Scientist: The target is a DinB family protein from Alphaproteobacteria: MSYKPTACEMARYNQWQNEKLLGVCDTLSLEDLEEDRGLFFGSILATLDHILHVDQTLLGMAKTGNIPAFDPTVRQSETYDGFKQSRGTLDDEIIDFFESTSESWFDDILSFDSEQLGRERHLPRWFYIAQMFNHQTHHRSQITSELHRMGIDYGNTDMPYNPLTPY

The starting binder is a nanobody, numbered sequentially along its chain: QVQLAETGGGLVQPGGARTLSCAASESISRFFSMGWYRQAPGKPRELVAEIFTSGRINYGDSLKGRFTISRDNAANTVNLQMNNLAPEDTALYYCNARKVDFFFGQKYWGQGTQVTVSS

Modelled complex:
């Protein structure tokens, strides 16, 4: 069984969750979105931007086999509207890419040397894609936890309720 | 390999003050955050203070007002000023540094410096 069916379902889940979170964020002021709430990246919007940045980086690395420059202090979007456009565009691209990609693509070994680890890593592409989804869920949960504390309903997060699921 | 070296520990009287200093083997500007944790015997390690590259500061819940973290770029150190020390502040104090990575978040720890508050 290849990773492709899982990647496609997680890509649709990612899009569904992002659309719901952005729907909630649309009801908040820019001041609320940028307020330092004690999250690891400070604010809700900074956390969202970080997820976008890592998604772009991990997907790019998985496609090219190259390690792009990564500076976590650099915002990818200057405005909330710019962020929404970039997030939506990327979510469509992720779905389209995984739906068109061969099953064997996920099994090919990708090698990369991490100075932080002091060693070279040799892992199949699906491992990096799984990390992208894992990272998304981790940081989205930081945001939904804060929304819960604020008394804001962020909807259902369980995968079986995704209306984009083809069954 | 990043190395962190703590200094400034030792014995202090109740009500006293002490400054801990953490030096890094590379520029402190390369870390997303640096900070201090402490661990008393038989207790979990707990956050004391953390300063981010942005200048944002996070203090442990029980420590506000008594402890101050600061960055000294010229000395390449992150410092913890501790005031009005009490016996419950007795612990091994560790410097921590974090690099945020698209793939791996890396944490680095010093060996720790003992602060003992007793009469």
């Amino acid at each position: 069984m290849s990773y492709k069916p899982t990647a496609c379902e997680m890509a649709r889940y990612n899009q569904w969750q992002n659309e719901k979170l952005l729907g909630v964020c649309d009801t908040l002021s820019l001041e609320d979105l940028e307020e330092d709430r004690g999250l690891f990246f400070g604010s809700i919007l900074a956390t969202l931007d970080h997820i976008l940045h890592v998604d772009q980086t991990l997907l790019g690395m998985a496609k090219t086999g190259n390690i792009p420059a990564f500076d976590p202090t650099v915002r990818q979007s200057e405005t909330y509207d710019g962020f929404k456009q970039s997030r939506g565009t990327l979510d469509d691209e992720i779905i389209d890419f995984f739906e068109s990609t061969s099953e064997s693509w996920f099994d090919d070994i990708l090698s990369f040397d991490s100075e932080q680890l002091g060693r070279e890593r040799h892992l199949p592409r699906w491992f990096y894609i799984a990390q992208m989804f894992n990272h998304q869920t981790h940081h989205r949960s930081q945001i939904t936890s804060e929304l819960h504390r604020m008394g804001i309903d962020y909807g259902n997060t369980d995968m079986p309720y995704n209306p984009l699921t083809p069954y | 390999q990043v190395q962190l070296a703590e200094t400034g520990g030792g014995l202090v009287q109740p009500g006293g003050a002490r400054t801990l200093s953490c030096a890094a083997s590379e520029s402190i500007s390369r870390f997303f955050s640096m900070g201090w944790y402490r661990q008393a015997p038989g207790k979990p390690r707990e956050l004391v203070a953390e300063i981010f590259t942005s200048g944002r500061i996070n203090y442990g819940d029980s420590l506000k007002g008594r402890f101050t973290i600061s960055r000294d770029n010229a000395a390449n150190t992150v410092n913890l000023q501790m005031n009005n020390l009490a016996p419950e502040d007795t612990a091994l104090y560790y410097c921590n540094a974090r690099k945020v990575d698209f793939f791996f978040g890396q944490k680095y720890w010093g060996q720790g410096t003992q602060v003992t508050v007793s009469s």

What is the site like?

Colleague: It spans target helices and loops. The binder's CDR3 lays F102 against target T57, L58, M61, I67, F70 and F112, with F103 and F104 also touching F112. Binder F32 and V100 rest on target F40, F41 and P72, and binder R56 forms a salt bridge with target D36. All structures and outcomes here come from a prediction model and may not reflect real binding.

Scientist: Call the best design so far the template. Is it true that the D101V candidate is predicted to bind more poorly?

Colleague: Yes, more poorly. D101, in CDR3, only grazes target F70 and Q116, yet with valine the model cannot place the binder confidently. Such light contacts don't explain the loss.

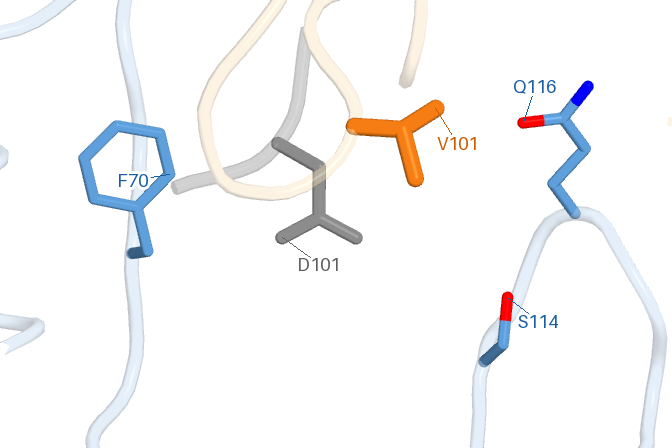
D101V near target F70, S114 and Q116, with the old side chain gray, the new one orange and target residues blue. The close-ups each come from a single predicted structure, whose polar contacts are dashed; a bond that most other predictions lack is treated as absent in the text.

Scientist: Is a candidate with R98K and D101Y expected to bind worse?

Colleague: Yes, worse. R98, also in CDR3, lies against target F40 in the template, and this candidate has no reliable pose. The pair alone can't tell us which edit is responsible.

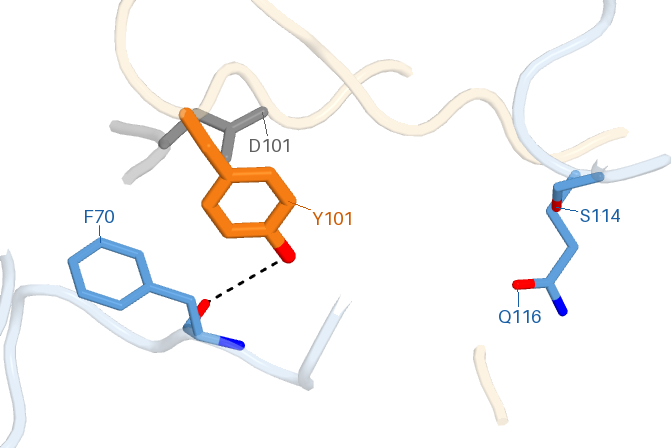
D101Y beside target F70, S114 and Q116.

Scientist: Does R98K by itself sacrifice predicted strength?

Colleague: It does. Lysine keeps the charge, but the pose is again uncertain. In this template, arginine's broad, flat tip may suit the ring of target F40 better.

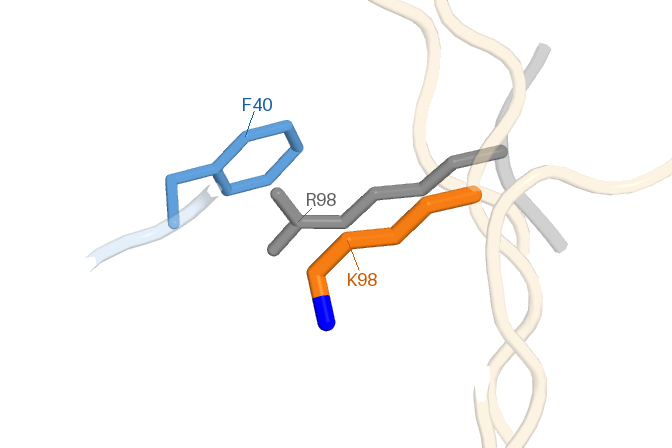
R98K beside target F40.

Scientist: Is F32M a predicted improvement or a regression?

Colleague: A regression. F32, in CDR1, sits against target F40, F41 and P72, while methionine yields no dependable pose. A flexible chain probably fits these rings less well than another ring does. The starting design remains the template.

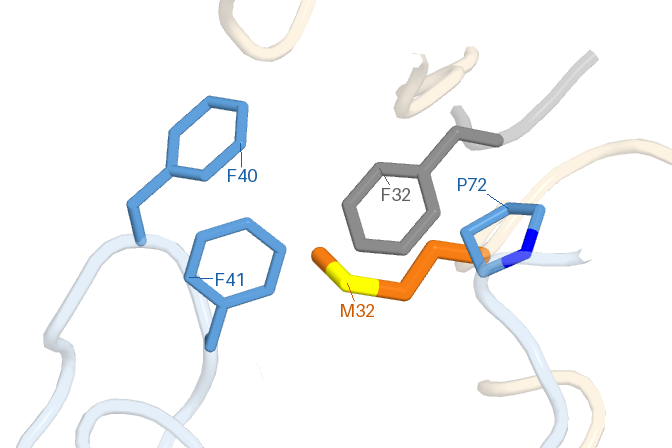
F32M with target F40, F41 and P72.

Scientist: Would I be right to expect poorer binding from G105E with K107A?

Colleague: No, predicted binding is far stronger, and this becomes the template. Neither CDR3 position had a steady contact before. Now E105 lies against target F41 and H50 and hydrogen bonds to H50, H135 and H139, while A107 just brushes F40. A carboxylate suits a histidine cluster, so E105 is the likelier contributor, though the edits aren't separated.

The pose also shifts. Binder R56 loses its salt bridge to D36 and its bond to the F40 backbone, and binder F32 leaves F40. Instead, binder N58 hydrogen bonds to D36 and R98 to the F40 backbone. Binder E50 ends up near D36, a potentially unfavorable pairing of like charges.

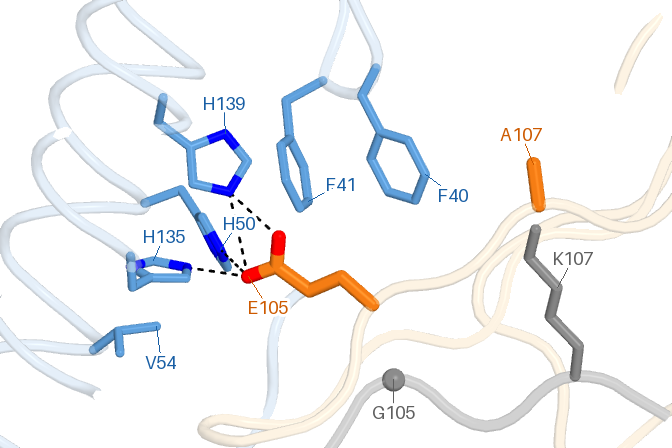
G105E and K107A with target F40, F41, H50, V54, H135 and H139.

Scientist: Is the F103G candidate worse in the model?

Colleague: Yes, far worse. F103 rests on target F112, and with glycine no convincing pose emerges. Losing the ring removes that packing and may also loosen CDR3.

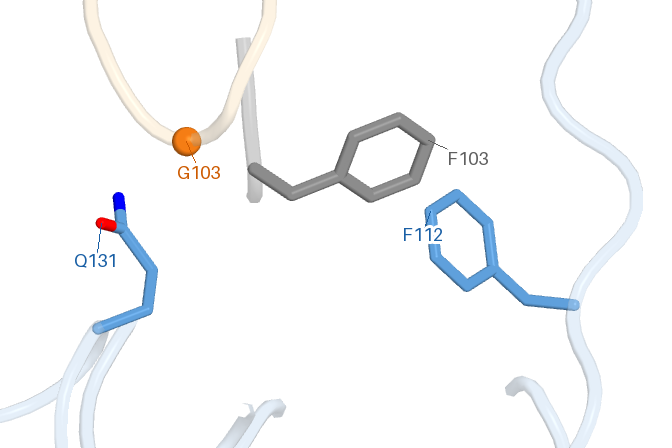
F103G laid onto the earlier pose, with target F112 and Q131.

Scientist: Does R30Y cost any predicted strength?

Colleague: No, strength is about the same. R30, in CDR1, forms a salt bridge with target E115, whereas tyrosine makes no lasting contact. That bridge seems dispensable, and the template keeps R30.

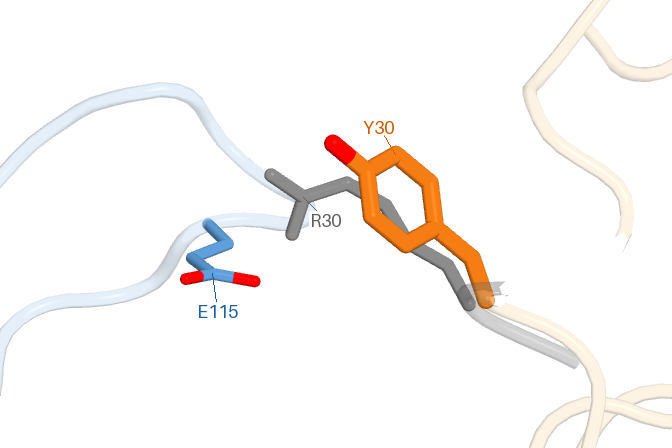
R30Y near target E115.

Scientist: Which way does F102Y move the prediction?

Colleague: Toward far weaker binding. F102 nestles among target T57, L58, M61, I67 and F70, and tyrosine leaves the pose unresolved. This largely hydrophobic pocket probably has little tolerance for a polar group, even one hydroxyl.

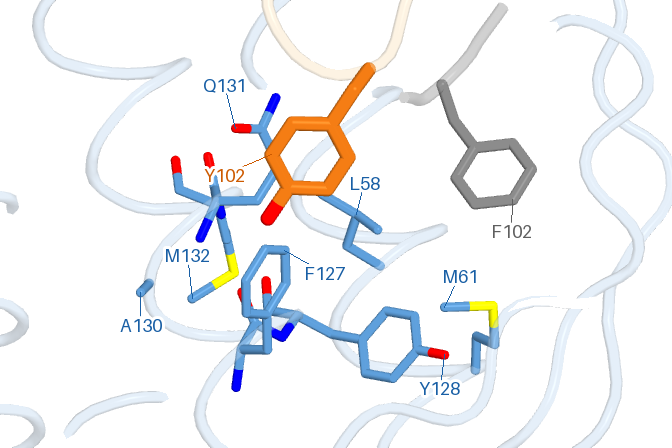
F102Y laid onto the earlier pose, with target L58, M61, F127, Y128, A130, Q131 and M132.

Scientist: Is it true that V100I with F102K should bind more poorly?

Colleague: Yes, far more poorly in the model, which finds no trustworthy pose. V100 normally sits on target F40, F41 and P72, where isoleucine adds bulk. Lysine would bring a charge to the greasy pocket around F102. That fits the tyrosine result, but either edit could contribute.

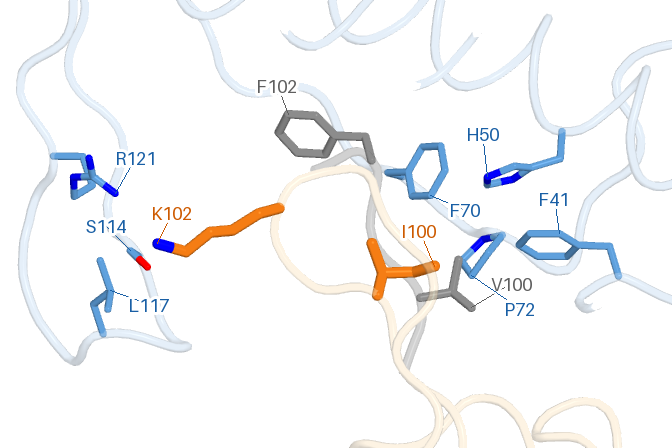
V100I and F102K laid onto the earlier pose, with target F41, H50, F70, P72, S114, L117 and R121.

Scientist: Is R98K, made on the present template, predicted to be worse?

Colleague: No, it's better, and it is carried forward. Lysine, like arginine, lies against target F40 and hydrogen bonds to its backbone, so the contacts don't explain the gain. The same edit hurt the starting design, which suggests that its effect depends on the pose or the surrounding sequence.

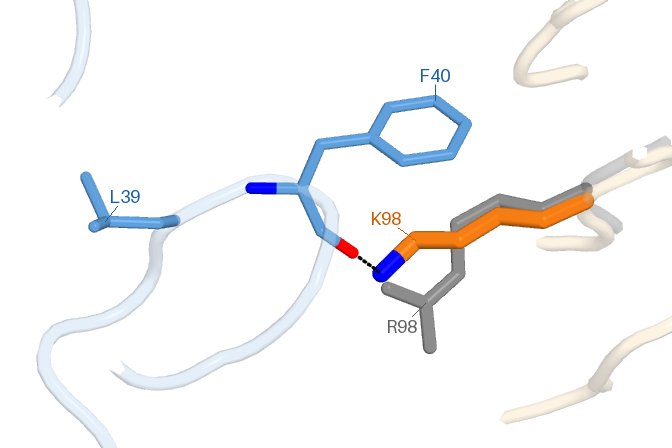
R98K with target L39 and F40.

Scientist: Do F32Y and S54D together give up predicted strength?

Colleague: No, strength improves, and both enter the template. Y32 keeps phenylalanine's contacts with target F41, P72 and T73. In CDR2, S54 had no stable contact, while D54 rests against T73. Keeping the ring while adding a contact may be what helps, but neither edit can be credited alone.

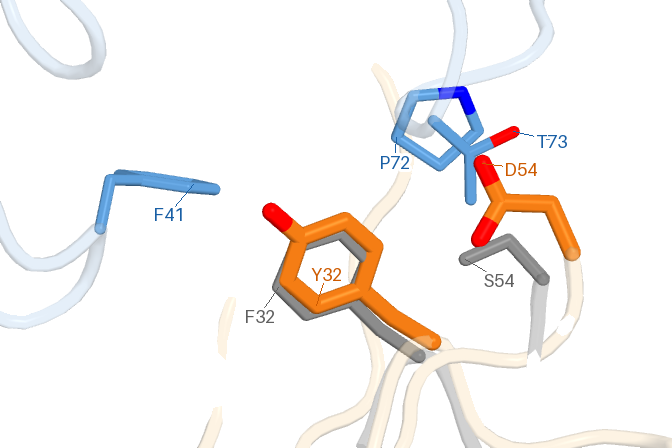
F32Y and S54D with target F41, P72 and T73.

Scientist: Is V100I with F104K a computed improvement or a regression?

Colleague: A large regression, with no settled pose. In the template, V100 meets target F40, F41 and P72, and F104 leans on target Q116. Isoleucine might crowd its patch, or lysine might be a poor substitute for the ring. V100I has so far come only with another edit, so its own effect is unknown.

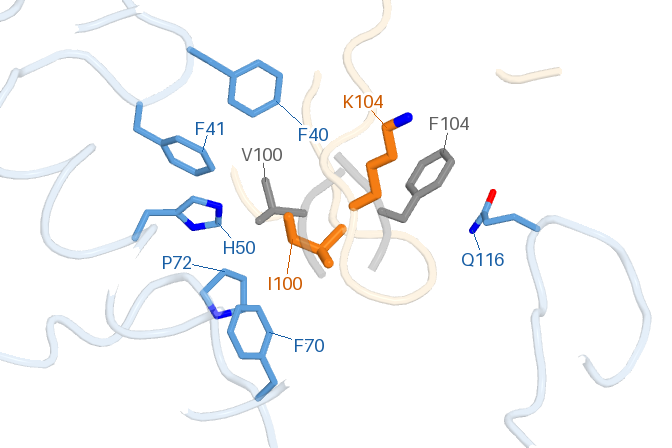
V100I and F104K laid onto the earlier pose, with target F40, F41, H50, F70, P72 and Q116.

Scientist: Should I expect F104G to bind more poorly than the template?

Colleague: Yes, the prediction is far poorer. Glycine loses the contact with target Q116. The backbone of binder F103 gains a hydrogen bond to target Q131, and binder E50 no longer sits close to D36, but these don't compensate. The ring at 104 may support CDR3's shape as well as touching the target.

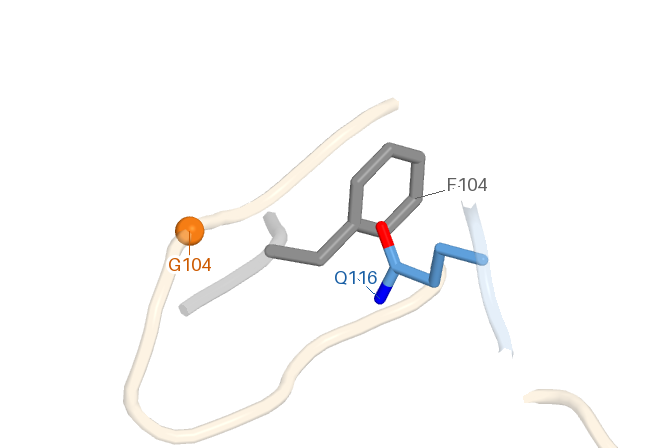
F104G beside target Q116.

Scientist: Is the candidate with T53N and D54T modelled as worse?

Colleague: Yes, far worse. In the template's CDR2, T53 skims target T73 and D54 presses against it. With both replaced, the binder's placement becomes doubtful. These modest contacts don't account for so large a drop, and the blame can't be divided.

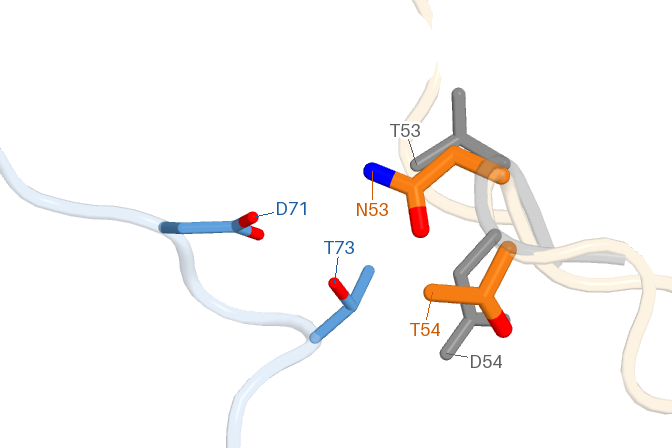
T53N and D54T laid onto the earlier pose, with target D71 and T73.

Scientist: Does K98R sacrifice predicted strength?

Colleague: No, it is roughly preserved. Arginine keeps the packing against target F40 and the bond to its backbone, and binder K99 gains a hydrogen bond to target Q116. Either residue seems to serve in this background, so the template keeps K98.

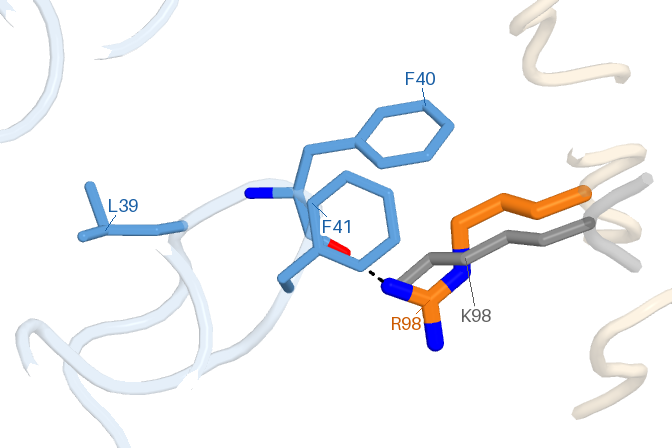
K98R with target L39, F40 and F41.

Scientist: Which design is best overall?

Colleague: The one carrying F32Y, S54D, R98K, G105E and K107A. It has a confidently modelled interface and is predicted to bind far better than the start: QVQLAETGGGLVQPGGARTLSCAASESISRFYSMGWYRQAPGKPRELVAEIFTDGRINYGDSLKGRFTISRDNAANTVNLQMNNLAPEDTALYYCNAKKVDFFFEQAYWGQGTQVTVSS

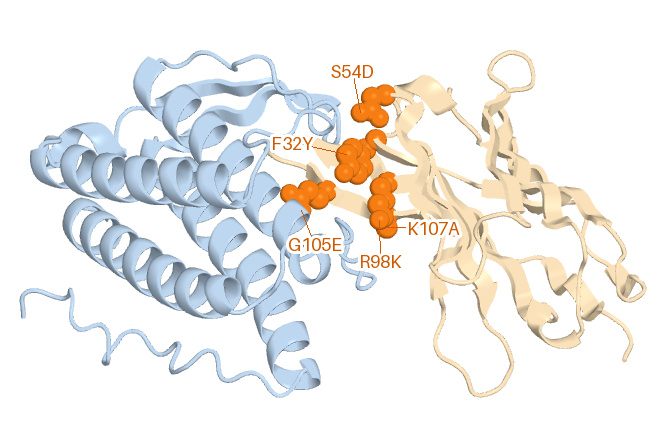
The final complex, with the target pale blue, the binder pale orange and side chains that differ from the start as orange spheres.

Scientist: So what does this target want from a binder?

Colleague: The predictions favor a CDR3 that combines hydrophobic packing with a polar anchor. That means phenylalanine at 102 for the pocket around target L58, M61, I67 and F70, phenylalanines at 103 and 104 against F112 and Q116, and glutamate at 105 reaching H50, H135 and H139, a gain seen together with alanine at 107.

Around target F40, F41, P72 and T73, they favor an aromatic ring at binder 32, valine at 100, and T53 with D54. Position 98 takes lysine or arginine to reach the F40 backbone, with the preference depending on context. Binder N58 bonds to target D36, while binder E50 and D61 remain near the like charges of target D36 and E35, at an unknown cost.

The predictions argue against polar or charged groups at 102, glycine at 103 or 104 and, at least in the starting design, methionine at 32 or valine at 101.